# Binding the strand face of an IrrE N-terminal-like domain

An arginine, able to offer both a charged tip and a long nonpolar stem, stands beside a patch of phenylalanines and isoleucines on the strands of our target, an IrrE N-terminal-like domain-containing protein from Leptotrichiaceae. Facing it is a helical minibinder of 64 residues. All structures and outcomes here reflect a computational prediction, not a laboratory measurement.

Target sequence: MNIKEIVDEIVDTCRTNDPITIARKYNINVFYRDLGNIKGFFKTINNIKFIAINDNLSEFMEKMVLSHELGHAFLHDDDAIEFKENFINASSLLEKEANIFAAYLLFGYLNEEEDEYFMVDEEEEKIYRYLKGLLK

Starting binder: MKTFDELSQEEKQKVAIKLFEHLLKQLKDGDKELLKKTAEEMKDFVKDNGLDIKEVEKIIKKYQ

Predicted starting complex, target first:
């Protein structure tokens, strides 16, 4: 299954594209703390999935980062993630796939007028435009 | 698959220690004050739960 098909199945199953609701329905534990310069991460421990989100993010960025980390949770094998922490070159492909997942989840079926309510500043608008561009 | 809430207290403590270790690994090359603060939070967690601090101190030294 490609990334779009995976996102379509998740949204149909959960009846929402809201990432925190999806995390809850799939028993993915989301927590918030100061992570310094790291926006977030995904980690599996004893077959339990965790997502950490930096607590200094805007509402918009929090949603983008959570959707990106859900991409890791659904697209990347838990064993492969630990295995890849030992291999330097795998992370950029996985990051690209997580961005595509986030783009489809958040912007795949929204009209452009609804999107305008999420943006707070110029940097956030650039991130929005980048992710929307991945859908082509 | 078990949820975190379904774990025993002992299992939750073990998961928390592993999560702290992962946090130290993520923070080691960044903000040194945050790394120190996180290491202290880990030590406090271990002491507050009556766990063996010696193994945790080994983990912390690895990332400091």
């Amino acid at each position: 299954m490609n990334i779009k098909e995976i996102v379509d199945e998740i949204v149909d199953t959960c009846r929402t594209n809201d990432p925190i609701t999806i995390a809850r329905k799939y028993n993915i534990n989301v927590f918030y703390r100061d992570l310094g310069n790291i926006k977030g991460f995904f980690k599996t421990i004893n077959n339990i999935k965790f997502i950490a989100i930096n607590d200094n993010l805007s509402e918009f960025m929090e949603k983008m980062v959570l959707s990106h980390e859900l991409g890791h949770a659904f697209l990347h094998d838990d064993d492969a993630i630990e295995f890849k922490e030992n291999f330097i070159n795998a992370s950029s492909l996985l990051e690209k796939e997580a961005n595509i997942f986030a783009a489809y989840l958040l912007f795949g079926y929204l009209n452009e007028e609804e999107d305008e309510y999420f943006m707070v500043d110029e940097e956030e608008e650039k991130i929005y435009r980048y992710l929307k561009g991945l859908l082509k | 698959m078990k949820t975190f809430d379904e774990l025993s207290q002992e299992e939750k403590q073990k998961v928390a220690i592993k999560l702290f270790e992962h946090l130290l690994k993520q923070l080691k090359d960044g903000d040194k004050e945050l790394l120190k603060k996180t290491a202290e939070e880990m030590k406090d967690f271990v002491k507050d739960n009556g766990l063996d601090i010696k193994e945790v101190e080994k983990i912390i030294k690895k990332y400091q």

The binder's N-terminal loop lies against target Asn27, Asn47, Ile48 and Phe50. Helix 1 crosses target Phe31, Phe41 and Ile45, while helix 2 meets the arginine, Arg33. Each trial changes the binder and is compared with the running best, which is replaced only when a variant improves on it.

## The N-terminal loop and the rim of the site

In trial 1, Thr3Leu + Leu34Arg is predicted to be damaging. Leucine keeps threonine's contact with target Asn27. On helix 2, the new arginine forms a salt bridge with target Asp34 but leaves target Leu35 for Gly36. The charge pair may not repay the lost hydrophobic packing, though neither change is tested alone.

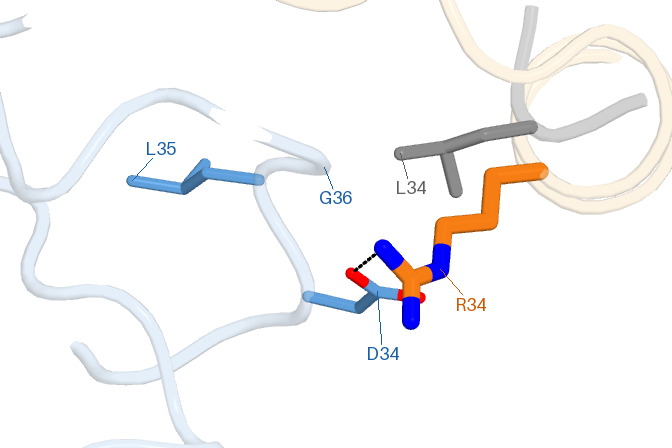
Leu34Arg, with the old side chain gray, the new one orange, and target Asp34, Leu35 and Gly36 blue. Each close-up shows one of several predicted models, with close polar atoms joined by dashes; the text goes by what most predictions agree on, which may be fewer bonds.

Trial 2, Met1Thr + Leu23Gln, also comes out as damaging. Position 1 loses target Asn47. On helix 1, glutamine hydrogen-bonds to target Arg33 and the Asp34 backbone, but gives up leucine's contact with target Phe41. Binder Thr38 also loses its bond to that arginine, so the new polar contacts come at a price.

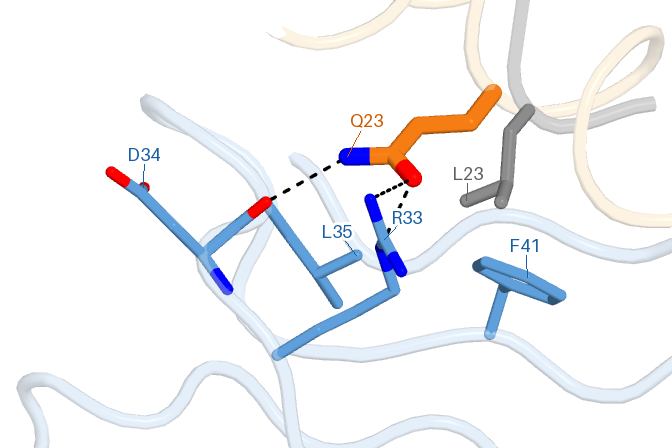
Leu23Gln beside target Arg33, Asp34, Leu35 and Phe41.

Phe4Asn + Leu7Val, in trial 3, is predicted to be severely damaging. The original loop residues rest on target Phe50 and Ile48, respectively, whereas the variant cannot be placed reliably. A polar amide and a shorter branch probably cover this nonpolar patch poorly.

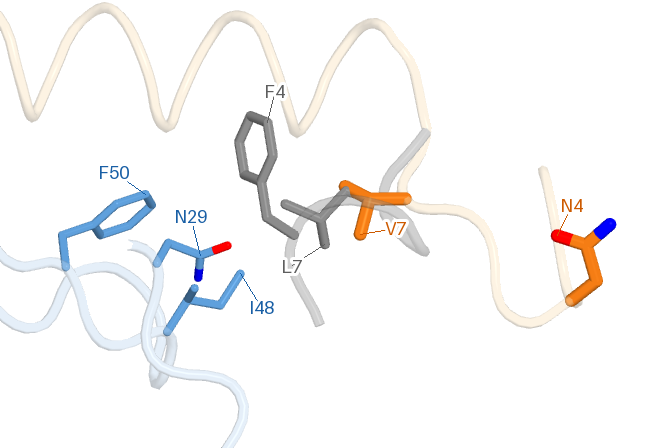
Phe4Asn + Leu7Val laid onto the earlier design's pose, near target Asn29, Ile48 and Phe50.

For trial 4, Met1Ser + Glu11Gln, the prediction is strongly advantageous. Methionine's packing against target Asn47 gives way to a backbone hydrogen bond from serine to target Asn27. The backbone of binder Phe4 also bonds to target Asn29, and binder Gln26 reaches target Glu82. Position 11, on helix 1, has no lasting target contact in either form. A better-seated loop is plausible, but the credit belongs to the pair, and both changes enter the running best.

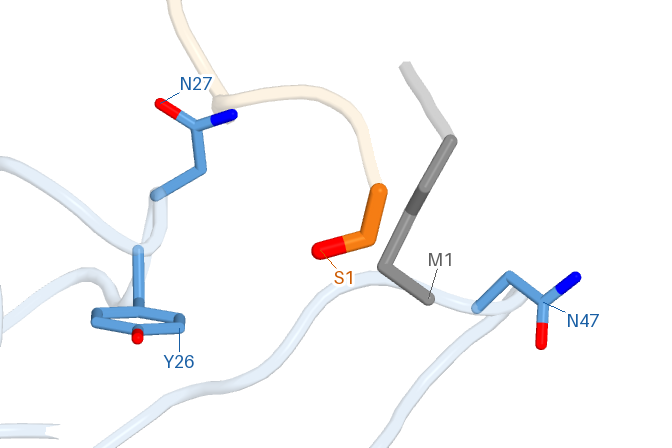
Met1Ser near target Tyr26, Asn27 and Asn47.

## Helix 1 and the aromatic patch

Trial 5 makes Lys2Asn + Leu27Lys, which is predicted to be very damaging. Binder Lys2 only grazes the target, while Leu27 lies against target Leu35. The variant has no dependable pose, so we can only suspect that a charge suits this hydrophobic contact badly.

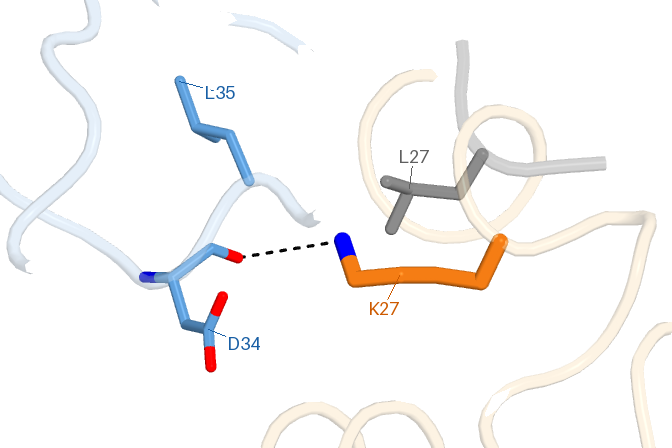
Leu27Lys next to target Asp34 and Leu35.

In trial 6, Phe4Asp + Leu19Phe is computed to be heavily damaging. Phenylalanine at 19 retains target Phe31, Ile45 and Phe50 and adds Phe41. Aspartate at 4, however, loses both target Phe50 and Asn29, and nearby loop residues release target Asn27. The loop looks the likelier source of trouble, although crowding at 19 is possible.

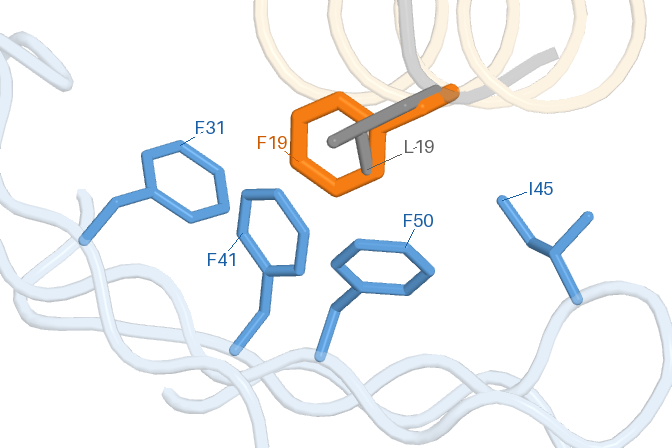
Leu19Phe among target Phe31, Phe41, Ile45 and Phe50.

Leu23Met + Gln26Leu, trial 7, is predicted to be tolerated, with no net gain. Flexible, nonpolar methionine preserves the contacts with target Arg33 and Phe41. Leucine at 26 keeps target Phe41 and Glu82 and adds Ile38, while binder Leu27 slips off target Leu35. Neither change is kept.

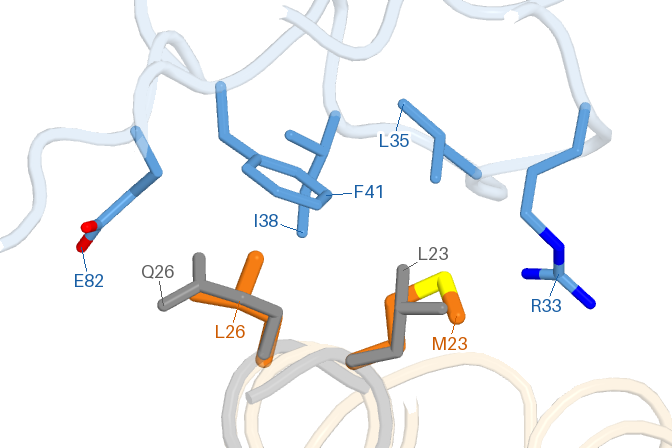
Leu23Met + Gln26Leu facing target Arg33, Ile38, Phe41 and Glu82.

Trial 8 combines Lys2Arg + Leu23Ser, and the predicted effect is severely damaging. No trustworthy placement emerges. Position 2 keeps its charge, so suspicion falls on serine, probably too small and polar to span target Arg33 and Phe41 as leucine does.

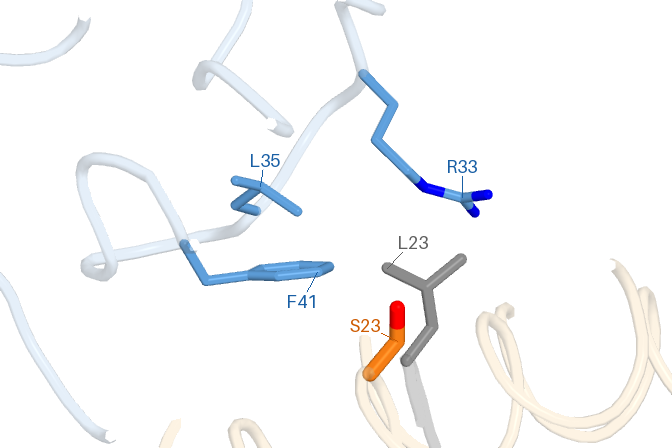
Leu23Ser with target Arg33, Leu35 and Phe41.

With Lys2Arg + Phe4Tyr in trial 9, the prediction is neutral, and the running best stands. Arginine remains peripheral, and tyrosine preserves both the packing on target Phe50 and the backbone bond to target Asn29. Either aromatic ring appears to serve. This result also strengthens the case against Leu23Ser in trial 8.

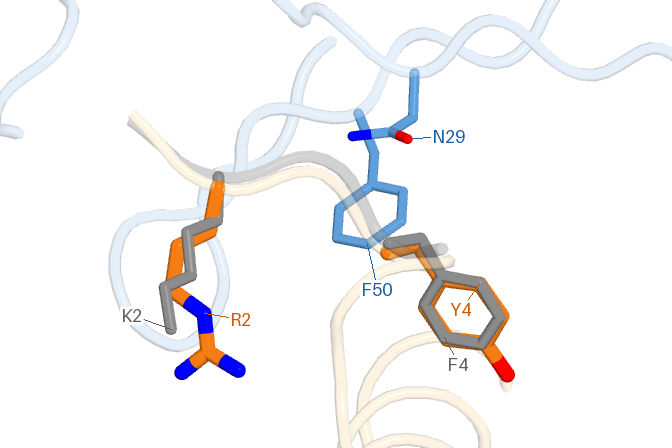
Lys2Arg + Phe4Tyr with target Asn29 and Phe50.

Trial 10, Lys18Tyr + Gln26Arg, is predicted to be highly damaging. Beforehand, binder Lys18 lies along target Ile45 and hydrogen-bonds to target Asn46, while Gln26 meets target Phe41 and Glu82. Afterward the pose is too uncertain for contacts to explain the loss.

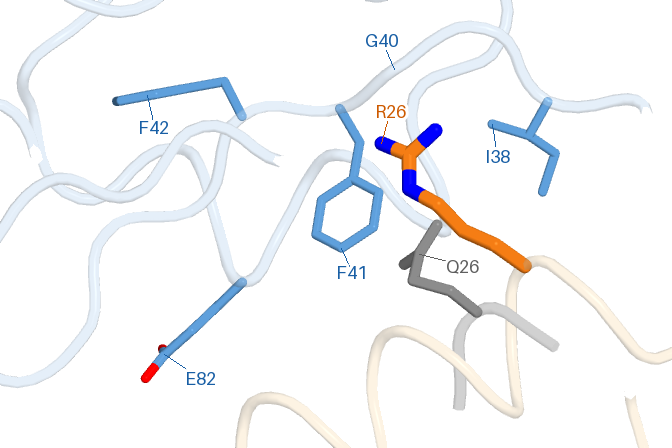
Gln26Arg near target Ile38, Phe41 and Glu82.

In trial 11, Thr3Asn + Gln26Leu is predicted to be advantageous, and both changes are carried forward. Leucine again adds target Ile38, a natural hydrophobic partner. Asparagine only brushes target Asn27, but the loop's contacts shift: binder Ser1 bonds to that residue's backbone and touches target Lys49, and binder Lys2 pairs backbones with target Asn47. Binder Phe4 loses its bond to target Asn29. Since Gln26Leu brings no gain alongside Leu23Met, we cannot credit it alone.

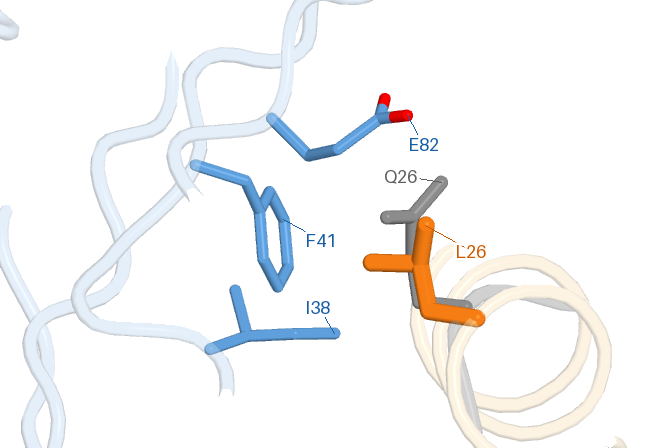
Gln26Leu against target Ile38, Phe41 and Glu82.

Asn3Leu + His22Glu is tolerated in the prediction for trial 12, and is not kept. Glutamate stays against target Lys43 but loses histidine's contact with target Phe41. Leucine restores packing on target Asn27, and the loop backbone bonds to target Asn29 instead of Asn47. Gains and losses may cancel.

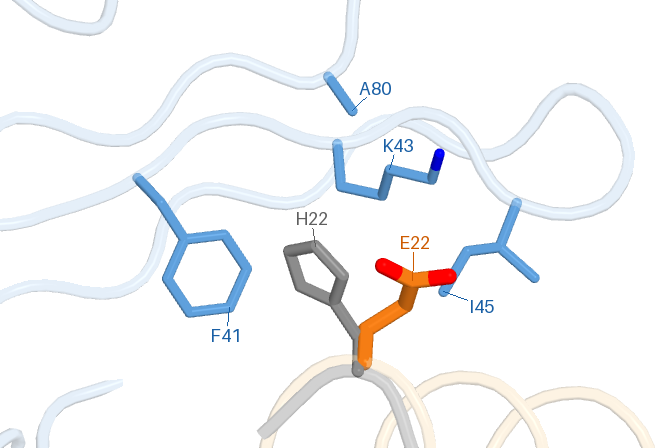
His22Glu beside target Phe41, Lys43, Ile45 and Ala80.

## Around target Arg33 and Phe41

Trial 13 tries Leu7Ala + Leu23Met and is predicted to be strongly damaging. Methionine again holds target Arg33 and Phe41, but alanine no longer reaches target Ile48. Because methionine is tolerated in trial 7, the shortened loop residue is the likelier cause.

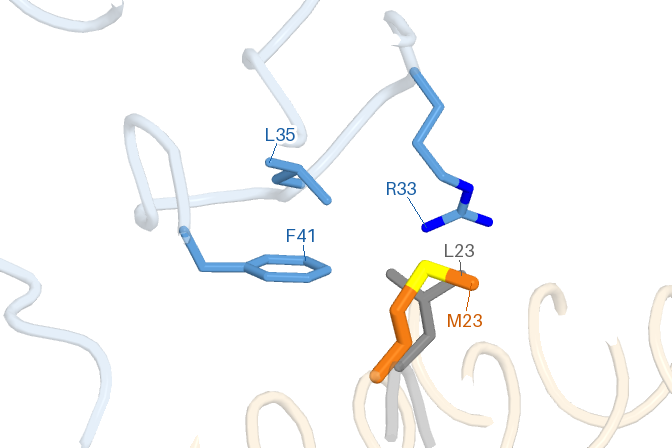
Leu23Met alongside target Arg33, Leu35 and Phe41.

For Leu23Ile + Glu41Pro, trial 14, the computed result is again very damaging. Isoleucine keeps target Phe41 but trades Arg33 for Phe31. Proline removes the binder's salt bridge to target Arg33 and, lacking an amide hydrogen, may distort helix 2. Both changes thus withdraw contact from the arginine.

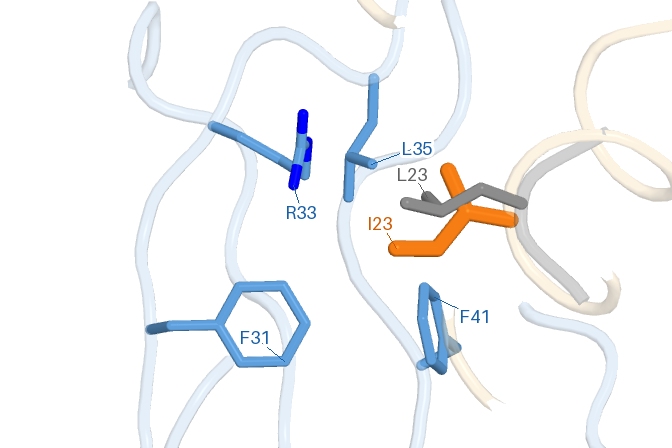
Leu23Ile amid target Phe31, Arg33, Leu35 and Phe41.

In trial 15, Leu19Tyr + Leu23Trp is predicted to be severely damaging. Tyrosine exchanges target Phe31 for Phe41, and tryptophan adds target Leu35. Meanwhile, binder Leu34 loses that same leucine, and binder Thr38 loses its bond to target Arg33. The large rings may be pushing helix 2 aside.

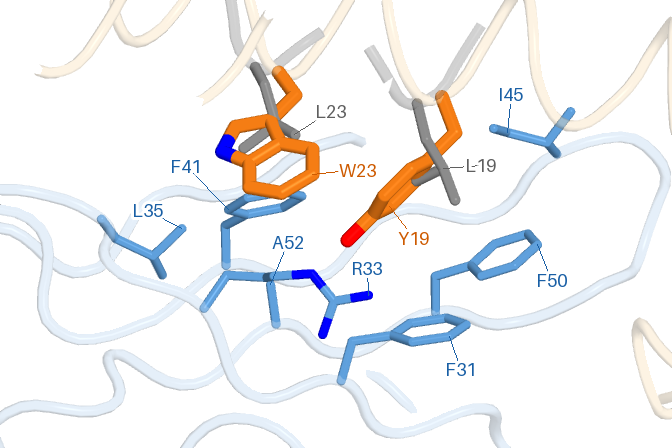
Leu19Tyr + Leu23Trp across target Phe31, Arg33, Leu35, Phe41, Ile45 and Phe50.

Trial 16 pairs Leu23Gln + Thr38Asp, a combination modelled as damaging. Aspartate turns a hydrogen bond with target Arg33 into a salt bridge, and glutamine bonds to target Arg33 and the Asp34 backbone. As in trial 2, position 23 leaves target Phe41, and polar bonds seem unable to compensate.

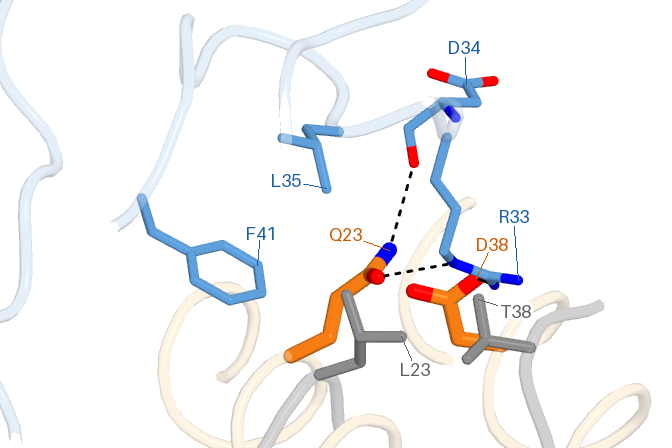
Leu23Gln + Thr38Asp around target Arg33, Asp34, Leu35 and Phe41.

Val15Ser + His22Tyr, in trial 17, is predicted to be damaging. Tyrosine keeps target Phe41 and Lys43, adds Ala80 and hydrogen-bonds to Glu82. Serine, however, only skims target Ile45 and Phe50, where valine packs from helix 1. Losing this nonpolar cover may outweigh tyrosine's additions.

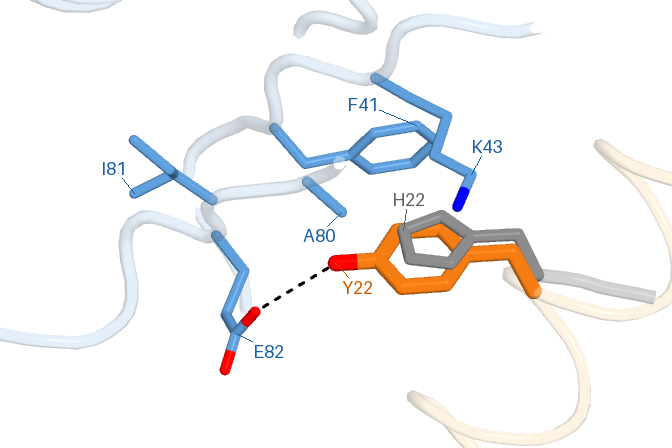
His22Tyr near target Phe41, Lys43, Ala80 and Glu82.

## The whole interface

The best design comes from trial 11 and carries Met1Ser + Thr3Asn + Glu11Gln + Gln26Leu. It is predicted to be far better than the start, with a confidently modelled interface.

Final binder: SKNFDELSQEQKQKVAIKLFEHLLKLLKDGDKELLKKTAEEMKDFVKDNGLDIKEVEKIIKKYQ

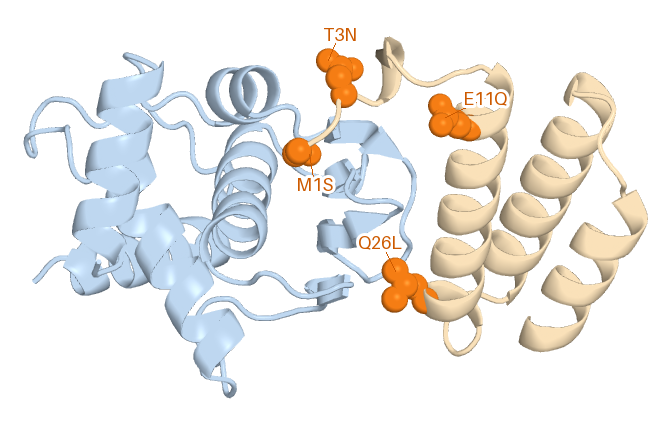
The final complex, with the target pale blue, the binder pale orange and the side chains that differ from the start as orange spheres.

Because changes come in pairs, preferences at single positions remain inferences. The predictions favor hydrophobic cover of the target's strands: an aromatic ring at binder position 4 for target Phe50, leucine at 7 for target Ile48, and valine at 15 and leucine at 19 over target Ile45 and Phe50. Binder position 23 suits leucine, or perhaps methionine, spanning target Arg33 and Phe41.

At the edges, the favored binder has Ser1 and Asn3 in a hydrogen-bonded loop, Lys18 along target Ile45, Leu26 on target Ile38 and Leu34 on target Leu35. Its Thr38 and Glu41 serve as polar partners for target Arg33. Binder positions 2, 3 and 22 accept some variation.

The predictions disfavor shrinking the hydrophobic anchors or making them polar, placing large rings at both 19 and 23, introducing positive charge at 26, 27 or 34, and putting proline at 41. On this surface, extra hydrogen bonds and salt bridges appear to be poor payment for lost hydrophobic packing.